The target was gluconokinase from Roseobacteraceae, an enzyme that phosphorylates gluconate. Its binding site was a largely helical surface where a tryptophan, a methionine, prolines and alanines lay among acidic side chains. The starting design was a 66-residue minibinder that met this surface with three helices. All structures and binding outcomes here were computed, and none was measured experimentally.

Target sequence: MAEPLLLVVMGVSASGKSTLARRLAERLGLPFIEGDTCHPPENIAWMEAGHPLDDEMRKPFLKAVGEALRTGRKDGTGACVAASVLKRAYRDQVRQAAGSHVTFVHLAPDADTLRERISGRTGHFMPPSLLDSQLATLEPLEPDEGGLTLSDLAPAEAHVETTLDWLRASGSEIPQD

Starting binder sequence: QLDPGTFSPEARAYFREQFALRRAGRPTDGRFRERVIAFADSKNPEIRAQFKAFLVEYAYLSAADR

Co-folded model of the target and the binder:
Amino acid sequence: MAEPLLLVVMGVSASGKSTLARRLAERLGLPFIEGDTCHPPENIAWMEAGHPLDDEMRKPFLKAVGEALRTGRKDGTGACVAASVLKRAYRDQVRQAAGSHVTFVHLAPDADTLRERISGRTGHFMPPSLLDSQLATLEPLEPDEGGLTLSDLAPAEAHVETTLDWLRASGSEIPQD
Amino acid sequence: QLDPGTFSPEARAYFREQFALRRAGRPTDGRFRERVIAFADSKNPEIRAQFKAFLVEYAYLSAADR
């Protein structure tokens, strides 16, 4: 029996992860979920007050991301989520709450390349100090996590094709139509 | 009306109501943001800690209601 695909596209805020995730969801016929919508309003209010989240405040967010994936599994629709989940511990919490295998794709252009070339495909960019902070937090996908890392500078369409090819090669069921 | 020197039962009820409105996609009180800032930055560190713990607990319970 083929299981529905549960996909998380991760990366720092300026990586283009939401663009890639949305296009993958469209091509794969998966519901797209912007991870930021999984924050409870309490987290949003705390950050709007100028305070960074800590790991306790991330727990309900990470649980909500995992529950969205779990719903996609139980409904048979799958799901594609764009969420930074920069640390291994955050990814493990998402996997635990999903209760099933979750495929992670890390959109990870080199920091120097990103700084030198552009602020992003949409023309959006972040202050250098915020980028440095996210890069310092980032723990790349480890070999035992079984995900895909996209580190080359390429258009989103090329990354979509690379990801689709990789999913096919790994035996993942790709929804039709 | 709400004093950030005390995280009173009235303050707790106010914030529960306002966060419930946001969760439902409805407008919050016009002073909601100011009041969040006032409690998050209370001069009393015990109140800052109580408010943060309240936010964490309420957010977690809401996530578990699915």

## Round 1: Phe51

The first mutation changed the binder's phenylalanine 51 to leucine. This third-helix residue only grazed the target's Trp46. The predicted strength of binding shrank sharply, and the starting design was retained.

The variant could not be placed on the target with confidence. So slight a contact hardly explained the loss; the ring may instead have supported the binder's own fold.

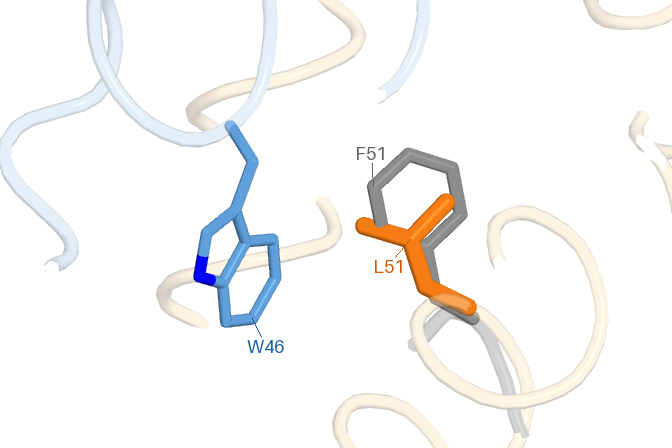
Phenylalanine 51 to leucine, laid onto the earlier pose near target Trp46, with the old side chain gray, the new one orange and target residues blue. Each close-up shows one of several predicted models, with close polar atoms joined by dashes; only those that persist from model to model count as bonds in the text.

## Round 2: Phe19

In the binder's first helix, phenylalanine 19 was changed to tryptophan. The original ring lay against the target's Pro41, Glu42 and Ala45. The model indicated a much weaker interface, and the mutation was dropped.

No reliable binding arrangement emerged. The larger indole ring may have been too bulky for a space that phenylalanine already filled.

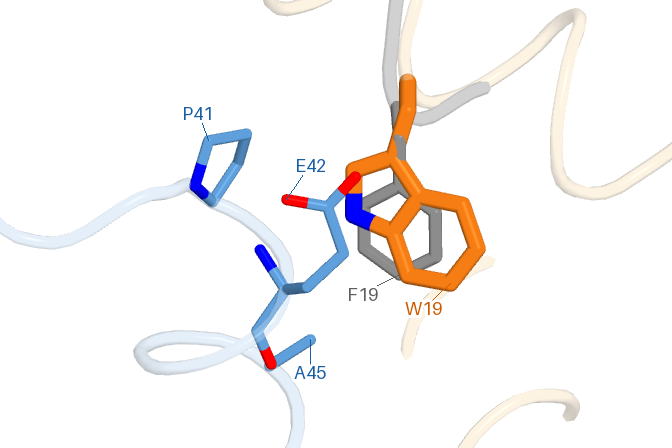
Phenylalanine 19 to tryptophan, laid onto the earlier pose beside target Pro41, Glu42 and Ala45.

## Round 3: Val36

Valine 36, which touched the target's Ala45 from the binder's second helix, was changed to phenylalanine. The variant was predicted to bind far more avidly and became the best design so far.

Phe36 reached the target's Trp46 and Ala49 as well as Ala45, while the binder's Ile37 lost its contact with Ala49. Alanines leave room on a helix surface, and the ring probably covered a shallow nonpolar patch that valine was too short to span.

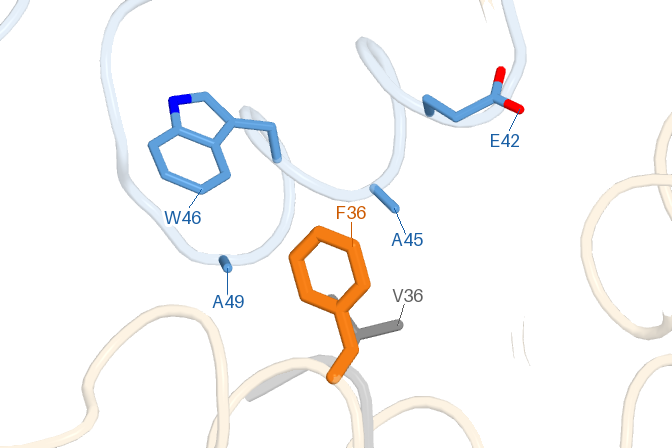
Valine 36 to phenylalanine, with target Glu42, Ala45, Trp46 and Ala49.

## Round 4: Arg22

The binder's arginine 22 was changed to methionine. From the first helix, the arginine rested on the target's Pro41 and formed a salt bridge with its Glu48. Relative to the best design so far, predicted binding was worse, so arginine stayed.

Methionine preserved the Pro41 contact but could not pair with Glu48, which probably explained the decline. Elsewhere, the binder's Phe19 lost contact with target Ala45, and its Tyr58 settled against target Glu42.

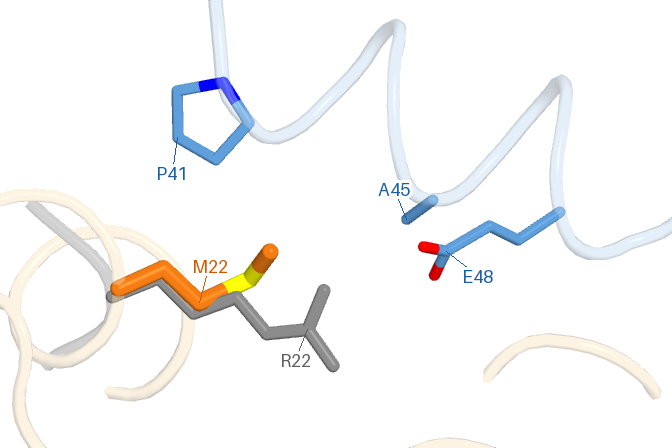
Arginine 22 to methionine, with target Pro41, Ala45 and Glu48.

## Round 5: Phe7

Phenylalanine 7, a binder loop residue without persistent target contact, was changed to leucine. The modelled interaction was essentially preserved, and the mutation was not carried forward.

Leucine also stayed clear of the target, consistent with a position outside the interface. The binder's Val56 gained a contact with target Pro60, to no evident benefit.

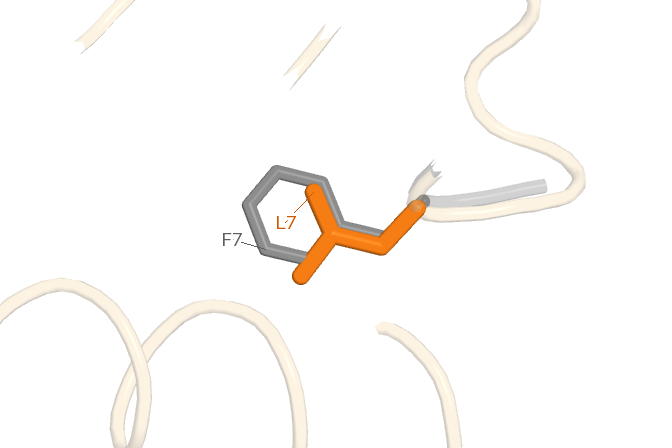
Phenylalanine 7 to leucine, with the old binder laid onto the new pose and no target residue close enough to draw.

## Round 6: Ala59

Alanine 59 in the binder's third helix was changed to glycine. Its methyl group had nestled against the target's Pro40, Glu42 and Pro60. The computed strength of binding fell steeply, and alanine was kept.

Glycine only brushed Pro40 and Glu42 and no longer reached Pro60. Removing the methyl group probably left a gap, and glycine's flexibility may also have destabilized the helix.

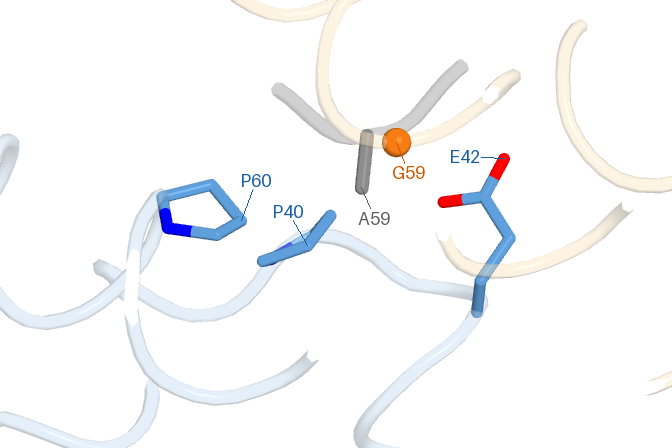
Alanine 59 to glycine, with target Pro40, Glu42 and Pro60.

## Round 7: Arg22

The binder's arginine 22, partner to the target's Pro41 and Glu48, was next changed to serine. According to the model, this greatly weakened the interface, and the mutation was discarded.

The position of the binder became uncertain. Methionine had given up the charge but kept a long side chain, whereas serine gave up both. Its larger penalty suggested that arginine contributed through packing as well as through the salt bridge.

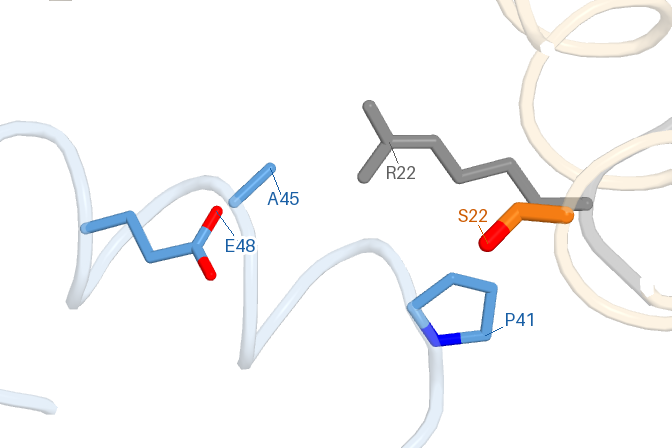
Arginine 22 to serine, with target Pro41, Ala45 and Glu48.

## Round 8: Leu55

Leucine 55 in the binder's third helix, lodged among the target's Glu42, Trp46 and Met57, was changed to phenylalanine. The variant was expected to bind far less avidly than the best design so far and was set aside.

The prediction gave no dependable complex. Both side chains are hydrophobic, so shape was the likelier problem: a rigid, flat ring may not have fitted where branched leucine did.

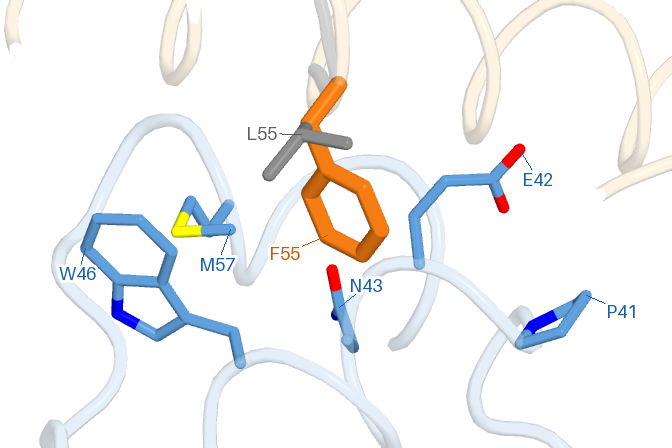
Leucine 55 to phenylalanine, laid onto the earlier pose among target Pro41, Glu42, Asn43, Trp46 and Met57.

## Round 9: Ala63

Near the end of the binder's third helix, alanine 63 was changed to leucine. The alanine made only glancing contact with the target's Pro60 and Glu67. Predicted binding was better, and this variant, which also carried Phe36, became the best design so far.

Leucine lay against the target's Pro60, Lys63 and Ala64. It probably extended the buried surface at the interface edge, where even a lysine offers a nonpolar stem for packing.

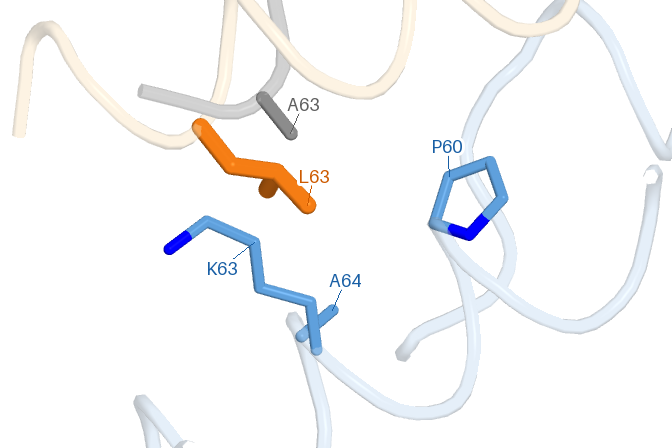
Alanine 63 to leucine, with target Pro60, Lys63 and Ala64.

## Round 10: Val56

The binder's valine 56 was changed to leucine. This third-helix residue contacted the target's Glu56, Met57 and Pro60. The modelled interaction was greatly weakened, so valine remained.

Leucine kept Glu56 and Met57 but lost Pro60. The binder's Ala59 also lost Pro60 and its Tyr60 lost target Lys63, although its Tyr58 gained contact with target Glu42. The longer side chain may have nudged this part of the helix out of place.

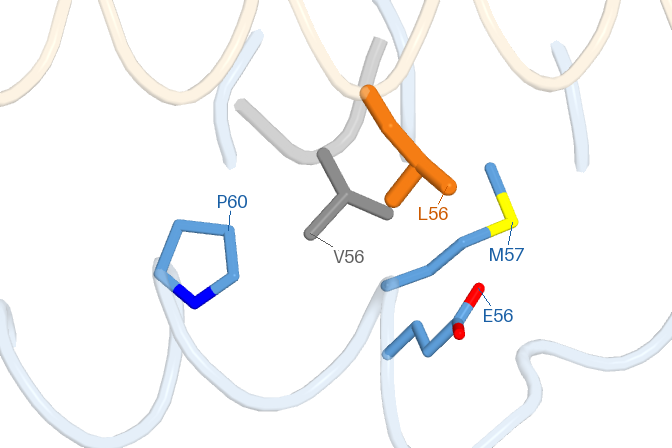
Valine 56 to leucine, with target Glu56, Met57 and Pro60.

## Round 11: Ile47

Isoleucine 47, in the binder's third helix and without a stable target contact, was changed to valine. The predicted strength of binding persisted at about the same level, and isoleucine was retained.

Valine made no lasting contact either. Losing one carbon away from the interface apparently mattered little.

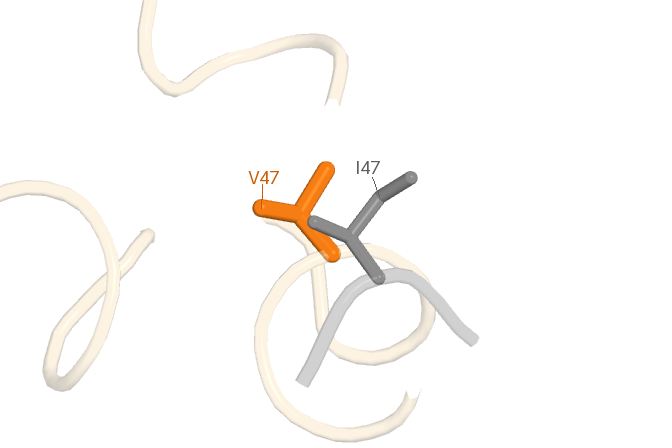
Isoleucine 47 to valine, with no target residue close enough to draw.

## Round 12: Ala59

The binder's alanine 59, set against the target's Pro40, Glu42 and Pro60, was this time changed to leucine. The model showed a severely weakened interface, and the mutation was not adopted.

No well-defined pose was found. Together with the glycine result, this suggested a tight recess that a methyl group filled and a leucine overcrowded.

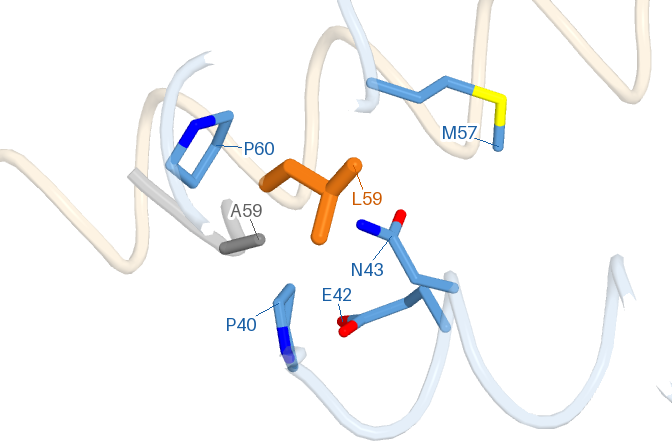
Alanine 59 to leucine, with target Pro40, Glu42, Asn43, Met57 and Pro60.

## Round 13: Arg33

Arginine 33 in the binder's second helix, which hydrogen-bonded to the backbone of the target's Glu48, was changed to lysine. The variant was expected to bind about as well as the best design so far and did not replace it.

Lysine made no consistent target contact. The lost hydrogen bond therefore seemed dispensable, perhaps because water could satisfy that backbone group instead.

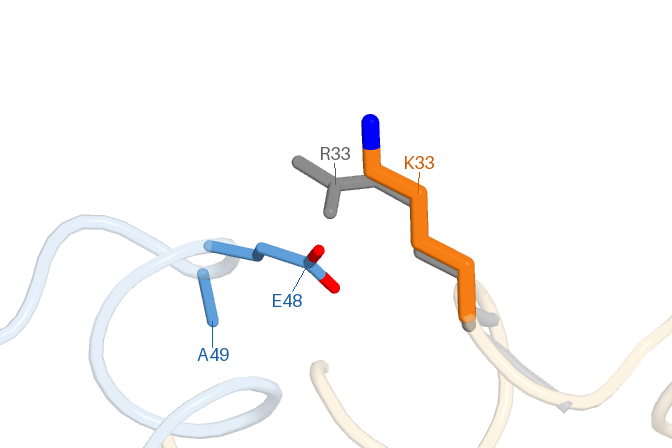
Arginine 33 to lysine, with target Glu48 and Ala49.

## Round 14: Tyr58 and Asp65

Two mutations were made together in the binder's third helix: tyrosine 58 to aspartate and aspartate 65 to arginine. Tyr58 lightly touched the target's Glu42, and Asp65 had no regular partner on the target. Predicted binding improved, and both mutations were carried forward.

Asp58 lay against Glu42, bringing two negative charges together, while Arg65 made no sustained contact. These contacts did not explain the gain, and neither mutation could be credited alone.

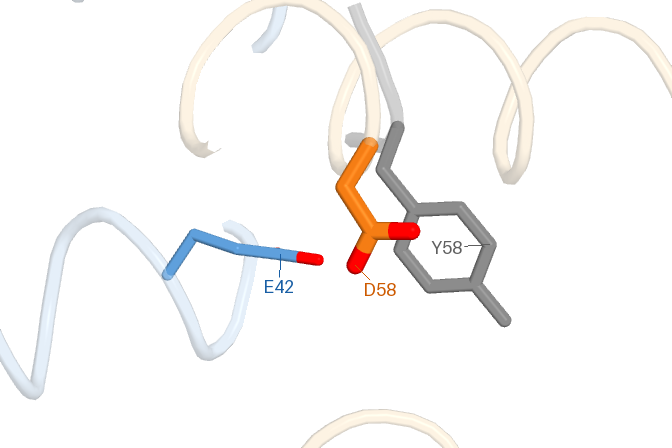
Tyrosine 58 to aspartate, with target Glu42.

## Round 15: Asp41

Aspartate 41 in the binder's second helix, hydrogen-bonded to the target's His51, was changed to serine. The computed interaction was much weaker, and aspartate was kept.

Serine still formed a hydrogen bond to His51, so the contacts alone did not account for the loss. A charged carboxylate may have been a stronger partner for histidine than a neutral hydroxyl.

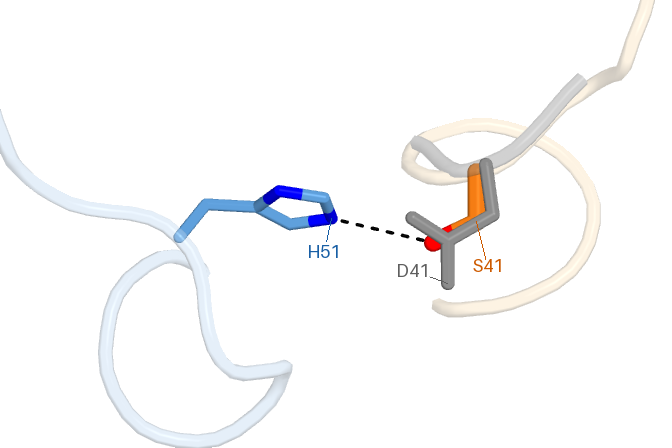
Aspartate 41 to serine, with target His51.

## The resulting design

The best design overall came from round 14. It combined valine 36 to phenylalanine, alanine 63 to leucine, tyrosine 58 to aspartate and aspartate 65 to arginine. Its interface was modelled with confidence, and it was predicted to bind far better than the starting design.

Final binder sequence: QLDPGTFSPEARAYFREQFALRRAGRPTDGRFRERFIAFADSKNPEIRAQFKAFLVEDAYLSLARR

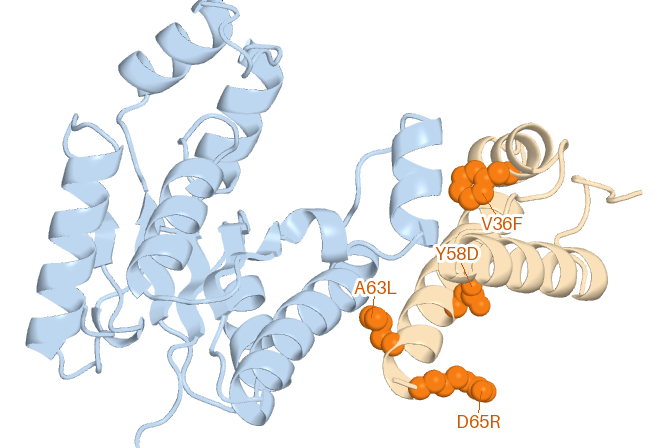
The whole final complex, with the target pale blue, the binder pale orange and side chains that differ from the start shown as orange spheres.

## What the target wants from a binder

The predictions favored closely fitted nonpolar side chains. Added bulk helped where there appeared to be room: an aromatic ring at binder position 36 over the target's Ala45, Trp46 and Ala49, and leucine at 63 against its Pro60, Lys63 and Ala64. They disfavored enlarging the binder's Phe19, Leu55, Val56 or Ala59, and also shrinking Ala59 or Phe51.

Among polar contacts, the predictions favored a long, positive side chain at binder position 22 for the target's Glu48, and aspartate over serine at 41 for its His51. The binder's Arg23 and Lys52 formed salt bridges with the target's Glu42 and Asp54, but were never varied. Asp58 and Arg65 were supported only as a pair, while binder positions 7, 33 and 47 tolerated conservative changes without predicted gain.